User: What surface does this minibinder cover on its target, an HTH luxR-type domain-containing protein from Pontibacter?

Target: MSLKQLFDRYYTRLVHFSAQITGSTQAAEDVVQEAFIKYWNQQSDVTPHPLAVKSYLYTAVKHASLNFVRHQKVKAGYAVDFDDTAVEDSLESAIIHAEVLAELHRALSTLPAVCQQVSRMCYLNGMKNQEVAQELGISVNSVKTHKQRALQLLRLQLRPELFALVVFLN

Starting binder: STDALVDRLERAAEAVARKPRSGERGRYIKLFLRFTERYIASVRRRLARGEDDDDDDTGQDVRLVLEIAIDLLERDFA

Predicted complex (target, then binder):
Amino acid sequence: MSLKQLFDRYYTRLVHFSAQITGSTQAAEDVVQEAFIKYWNQQSDVTPHPLAVKSYLYTAVKHASLNFVRHQKVKAGYAVDFDDTAVEDSLESAIIHAEVLAELHRALSTLPAVCQQVSRMCYLNGMKNQEVAQELGISVNSVKTHKQRALQLLRLQLRPELFALVVFLN
Amino acid sequence: STDALVDRLERAAEAVARKPRSGERGRYIKLFLRFTERYIASVRRRLARGEDDDDDDTGQDVRLVLEIAIDLLERDFA
Repeated sequence: MSLKQLFDRYYTRLVHFSAQITGSTQAAEDVVQEAFIKYWNQQSDVTPHPLAVKSYLYTAVKHASLNFVRHQKVKAGYAVDFDDTAVEDSLESAIIHAEVLAELHRALSTLPAVCQQVSRMCYLNGMKNQEVAQELGISVNSVKTHKQRALQLLRLQLRPELFALVVFLN
Repeated sequence: STDALVDRLERAAEAVARKPRSGERGRYIKLFLRFTERYIASVRRRLARGEDDDDDDTGQDVRLVLEIAIDLLERDFA
């Protein structure tokens, strides 16, 4: 995914996310622009997987938004009641989520073609069994069979703690 | 029954939650336990609305998820 494609897809979402933290759309736009500049400068250290890139950008924007709030507290001389524990839990969850998705994408690429298609539609795109059946031109029972086979194969390829989190992606 | 699977999942999750854990694996297991708690609540709300239909695709998927989660907690994370 090119930098332009990432910008077109995520810029507005990241600005909304940052503005909820900073309280300022202008500050949020500055934060998000800097995050994309950092991403561009650090591409060799960031995973090429699109979902990992998404998580990297959200993490970078969150960090910069929190730094902005901290500097604004000092500048304004006000005490701000801010729950750092809740913020760090959200960041840790985003990083873990990106790691799970990256490993899932790697493991999916090793599956038989139909199992891979069914798994991507069900677990990554959130499609229901009947929607997958219509899209692929197969029976709903065939979709269920491929889902079960995919989970069996994924369980063999993923560490148990990562596989456990895949179970709840849908 | 789905009720019985939910109760078993909750007990298995509570047993795993009592064990001290650290490191990367421990963080993933703790996150899985949080998801499990949310999922139990979700299934119980569905059952309270009377949506426990064995022929429904959602009901069959729910039982599959419950069985896999129980197996992970009782075998891999025990």

Advisor: It covers a hydrophobic, helical patch that includes the target's Ile96, Phe163, Ala164, Leu165 and Phe168, bordered by charged residues such as Glu99, Arg155 and Glu161. The binder uses helices 2 and 3 and the loop between them. It ends at residue 78, so every higher number belongs to the target. All structures and binding outcomes here are predicted rather than measured.

User: What does Leu64Thr do in helix 3?

Advisor: Predicted affinity is higher. Leucine only grazes the target's Gln148 and Leu151, and threonine grazes just Gln148, while binder Gln60 loses a hydrogen bond to Lys144. A smaller, polar residue may suit this edge, but the contacts don't explain the gain. This variant becomes the template, the design that further swaps build on.

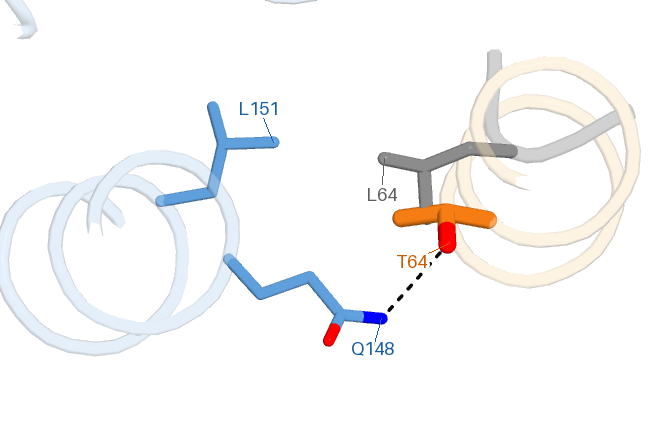
Leu64Thr beside Gln148 and Leu151, with the old side chain gray, the new one orange and target residues blue. Dashes in these pictures mark polar contacts in a single prediction; the text counts only contacts that most of the models share.

User: What about Arg27Pro in helix 2 with Val65Ala in helix 3?

Advisor: The pair is predicted to be harmless but no better, so the template stays. Proline still touches the target's Glu92 without arginine's salt bridge, and alanine leaves Phe168. New contacts, including binder Phe32 against Leu165 and Ile68 against Val167, may compensate.

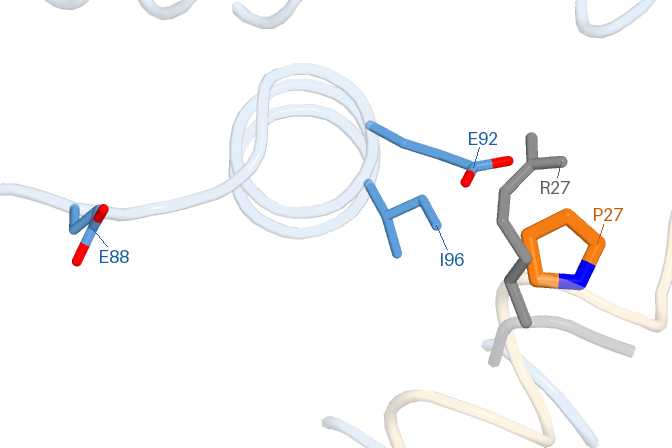
Arg27Pro with the target's Glu88, Glu92 and Ile96.

User: And Phe77Tyr, at the end of helix 3?

Advisor: This variant is far less likely to bind, by the model, and is dropped. Phenylalanine rests against the target's Pro160, Glu161 and Ala164. The added hydroxyl may fit poorly there, but the variant has no reliable modelled placement to inspect.

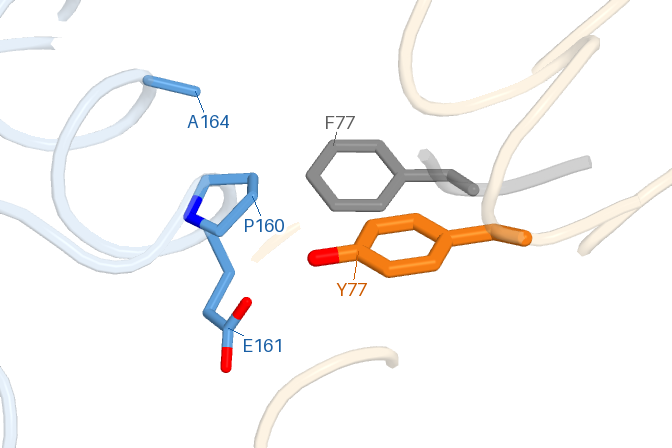
Phe77Tyr with the target's Pro160, Glu161 and Ala164.

User: How do Ile29Glu in helix 2 and Leu72Val in helix 3 fare?

Advisor: Predicted affinity is much lower, so neither is kept. Position 29 loses its faint touch on the target's Glu161, and valine holds Ala164 but no longer reaches Phe163. Salt bridges to Arg155 and Arg159 also disappear. Poorer packing or repulsion between glutamates could be responsible.

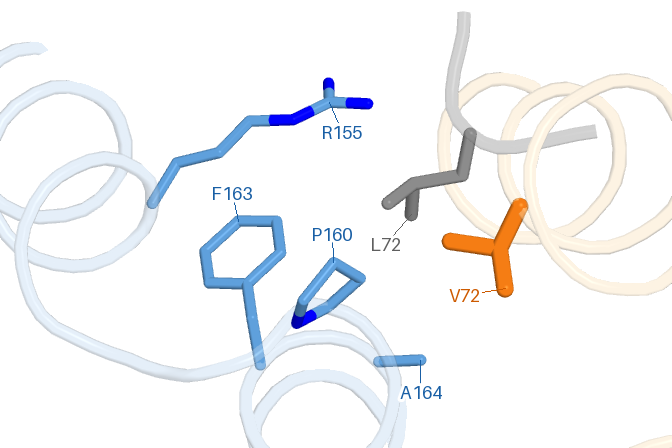
Leu72Val with the target's Arg155, Pro160, Phe163 and Ala164.

User: What about Leu72Arg alone?

Advisor: It is computed to be strongly unfavorable, and leucine stays. Leucine sits against the target's Phe163 and Ala164, whereas the arginine variant cannot be placed with confidence. A long, positive side chain probably suits neither that nonpolar surface nor nearby Arg155.

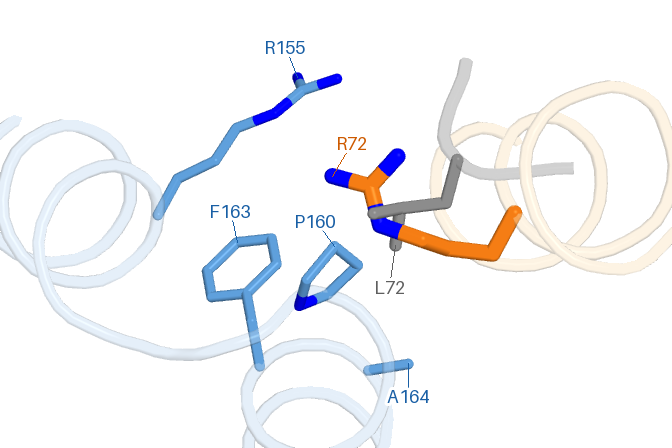
Leu72Arg near the target's Arg155, Phe163 and Ala164.

User: What happens with Glu24Asp and Leu31Gln, both in helix 2?

Advisor: The variant is predicted to bind better and becomes the template. Glutamine keeps leucine's contacts with the target's Ile96 and Leu165 and adds a hydrogen bond to Ser93. The shorter Asp24 gives up a salt bridge to Arg159 but escapes the like charge of Glu99, which now pairs with binder Arg27.

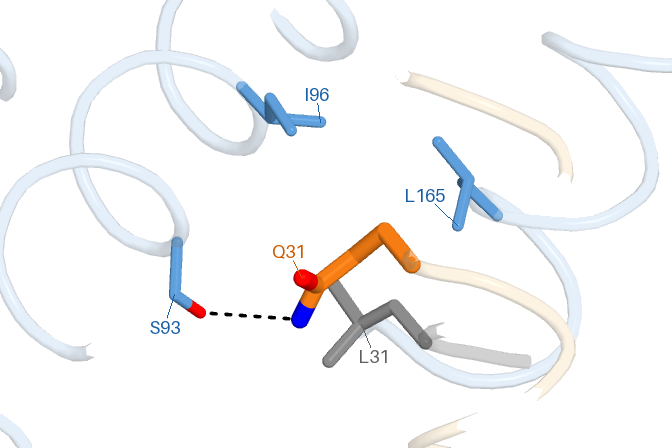
Leu31Gln with the target's Ser93, Ile96 and Leu165.

User: And if Gln31Leu restores the leucine?

Advisor: Predicted affinity is far lower, so Gln31 stays. Leucine still meets the target's Ile96 and Leu165, but the Ser93 hydrogen bond goes, as does binder Arg27's bridge to Glu99. This isolates glutamine's value alongside Asp24, plausibly because it serves both polar and nonpolar neighbors.

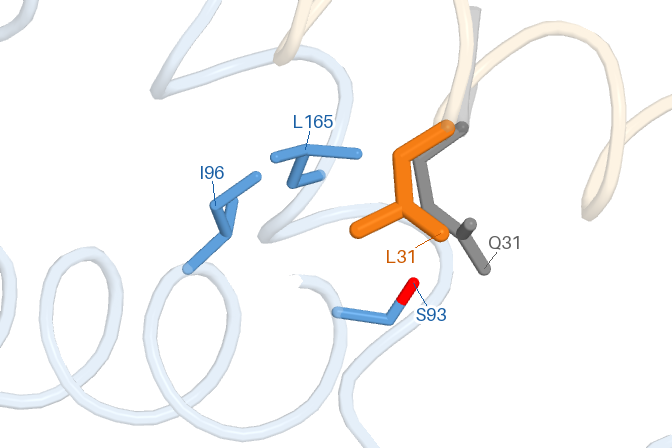
Gln31Leu with the target's Ser93, Ile96 and Leu165.

User: What about Phe32Met in helix 2 with Phe77Tyr?

Advisor: Together they are predicted to be very harmful and are discarded. Methionine trades the target's Phe168 for Leu165. Tyrosine hydrogen-bonds to the Glu161 backbone but loses Ala164. Given its earlier result, tyrosine could account for the drop, leaving methionine's share unclear.

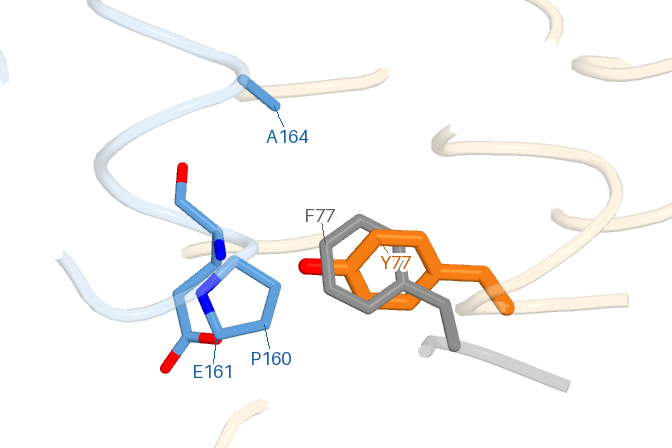
Phe77Tyr beside the target's Pro160, Glu161 and Ala164.

User: What does Thr58Asn do in the loop?

Advisor: Predicted affinity is essentially unchanged, and the template keeps threonine. Both residues touch the target's Asn170. The variant adds a backbone hydrogen bond to Lys147, which may do little more than replace one to water.

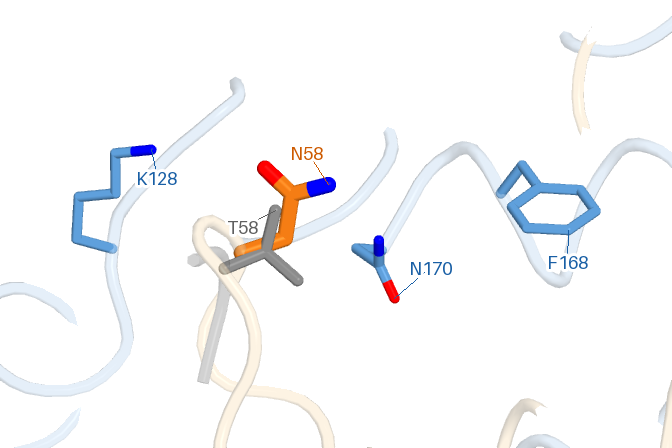
Thr58Asn with the target's Lys128, Phe168 and Asn170.

User: And Phe32Trp, Thr58Trp and Leu72Asp together?

Advisor: By the model, binding is much less likely, so the template stands. The original residues touch the target's Phe168, Asn170 and Phe163, respectively, among others, but the variant yields no trustworthy arrangement. Either the bulky rings or a charge on nonpolar surface could be responsible.

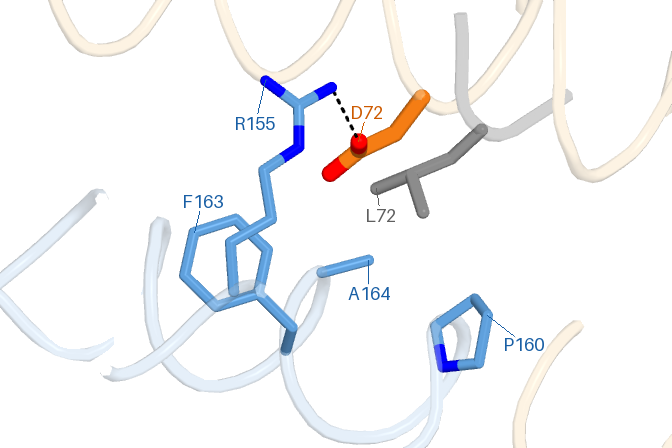
Leu72Asp with the target's Arg155, Pro160, Phe163 and Ala164.

User: How about Phe32Tyr with Gln60Ala in the loop?

Advisor: This variant is predicted to bind worse and is set aside. Tyrosine keeps the target's Ala164 and Phe168, although binder Val65 loses Phe168. Alanine gives up glancing contacts with Tyr123 and Leu151. These small changes don't single out either swap.

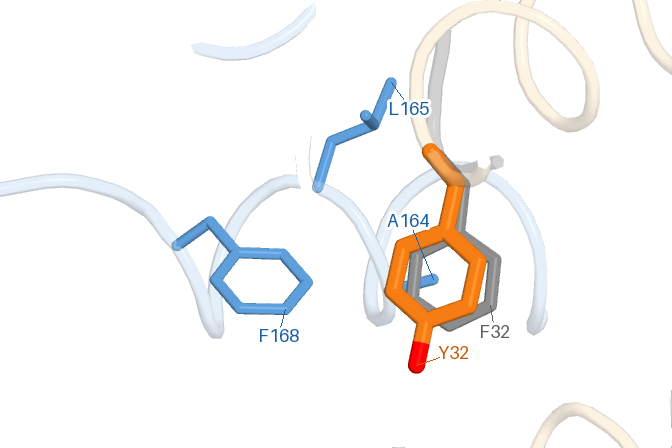
Phe32Tyr with the target's Ala164, Leu165 and Phe168.

User: What about Asp55Tyr in the loop, with Ile68Ala and Leu72Met in helix 3?

Advisor: The combination is computed to be highly unfavorable and is not kept. Tyrosine forfeits the salt bridge to the target's Lys144, alanine touches Val167 instead of Phe163, and methionine keeps leucine's partners except Arg155. Lost charge pairing and thinner packing may both matter.

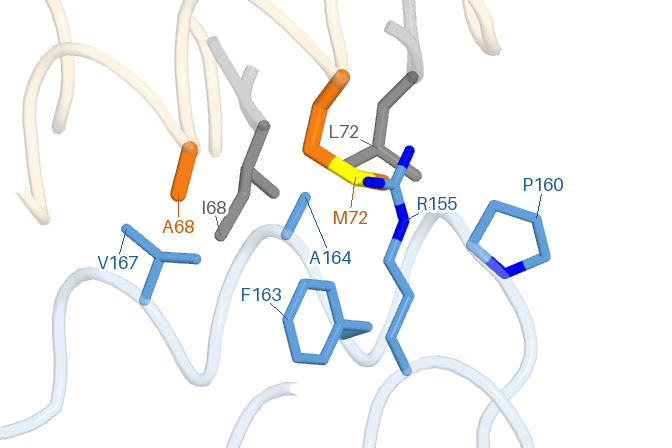
Leu72Met and Ile68Ala near the target's Arg155, Phe163 and Val167.

User: And Arg25Gln and Phe35Lys in helix 2, with Thr58Asn?

Advisor: The set is predicted to be helpful, giving a new template. Gln25 touches the target's Glu161 without arginine's salt bridge. Lys35 lies along Leu165 and Phe168 as phenylalanine does, presumably using its hydrocarbon stem. Asn58 adds a backbone hydrogen bond to Lys147 and bonds to Asn170's backbone. Since Thr58Asn alone is neutral, the other swaps probably contribute, though the contacts don't show how.

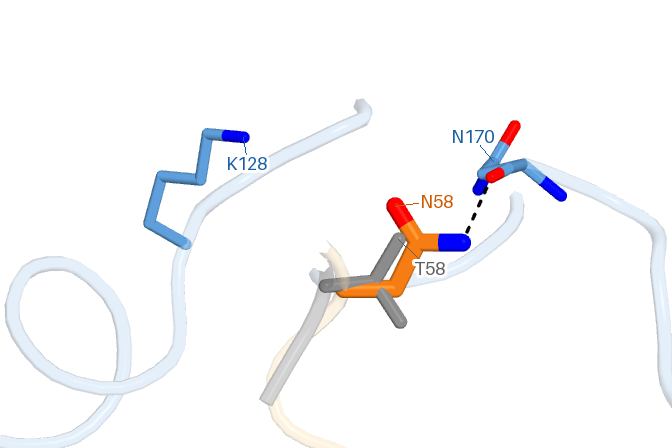
Thr58Asn with the target's Lys128 and Asn170.

User: What about Gln25Ile and Arg34Ala in helix 2, with Phe77Ser?

Advisor: Binding is predicted to be far worse, so none is adopted. In the template, Gln25 meets the target's Glu161, Arg34 brushes Ser93, and Phe77 covers Pro160, Glu161 and Ala164. The variant's placement is too uncertain to read, so losing the ring is only a plausible cause.

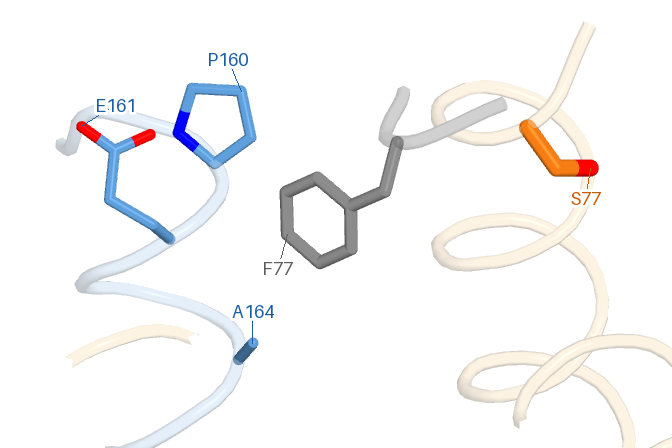
Phe77Ser, overlaid on the template's pose, with the target's Pro160, Glu161 and Ala164.

User: And Gln60Leu with Leu72Asp?

Advisor: Predicted affinity is lower, leaving the template unchanged. Leu60 exchanges a hydrogen bond to the target's Tyr123 for contact with Lys147 and Leu151. Asp72 gains a salt bridge to Arg155 but loses Phe163, and binder Asp55 loses its bridge to Lys144. The gains apparently fail to cover the losses.

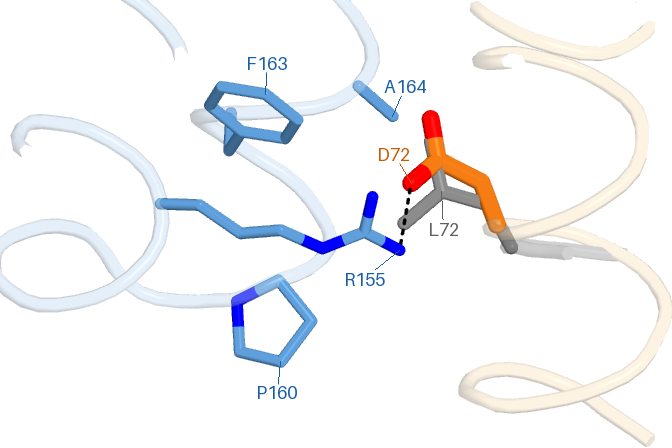
Leu72Asp beside the target's Arg155, Phe163 and Ala164.

User: Which design is best overall?

Advisor: The one carrying Glu24Asp, Arg25Gln, Leu31Gln, Phe35Lys, Thr58Asn and Leu64Thr. It is predicted to bind far better than the start, with a confidently modelled interface.

Final binder: STDALVDRLERAAEAVARKPRSGDQGRYIKQFLRKTERYIASVRRRLARGEDDDDDDNGQDVRTVLEIAIDLLERDFA

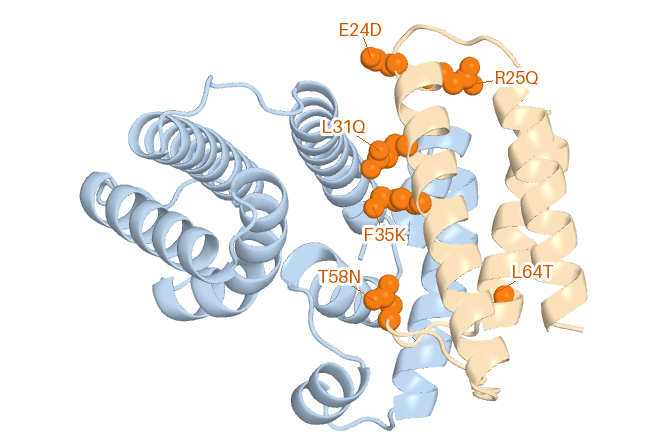
The final complex, with the target pale blue, the binder pale orange and side chains that differ from the start as orange spheres.

User: What does this target want from a binder?

Advisor: The predictions favor a nonpolar center with well-placed polar edges. The clearest preferences, from single swaps, are binder Leu72 against the target's Phe163 and Ala164, Phe77 over Pro160 and Ala164, and Gln31 reaching Ser93.

The binder's aromatic Tyr28, Phe32 and Tyr39 cover the patch from Ile96 to Phe168, while its acidic Asp55, Asp71 and Asp76 pair with Lys144 or Arg155, though none is tested alone. Position 35 need not be aromatic.

The predictions argue against arginine at 72, tyrosine at 77 and a return to leucine at 31. Less certainly, because those swaps come in combinations, they also disfavor shrinking residues 68, 72 or 77 or replacing Phe32.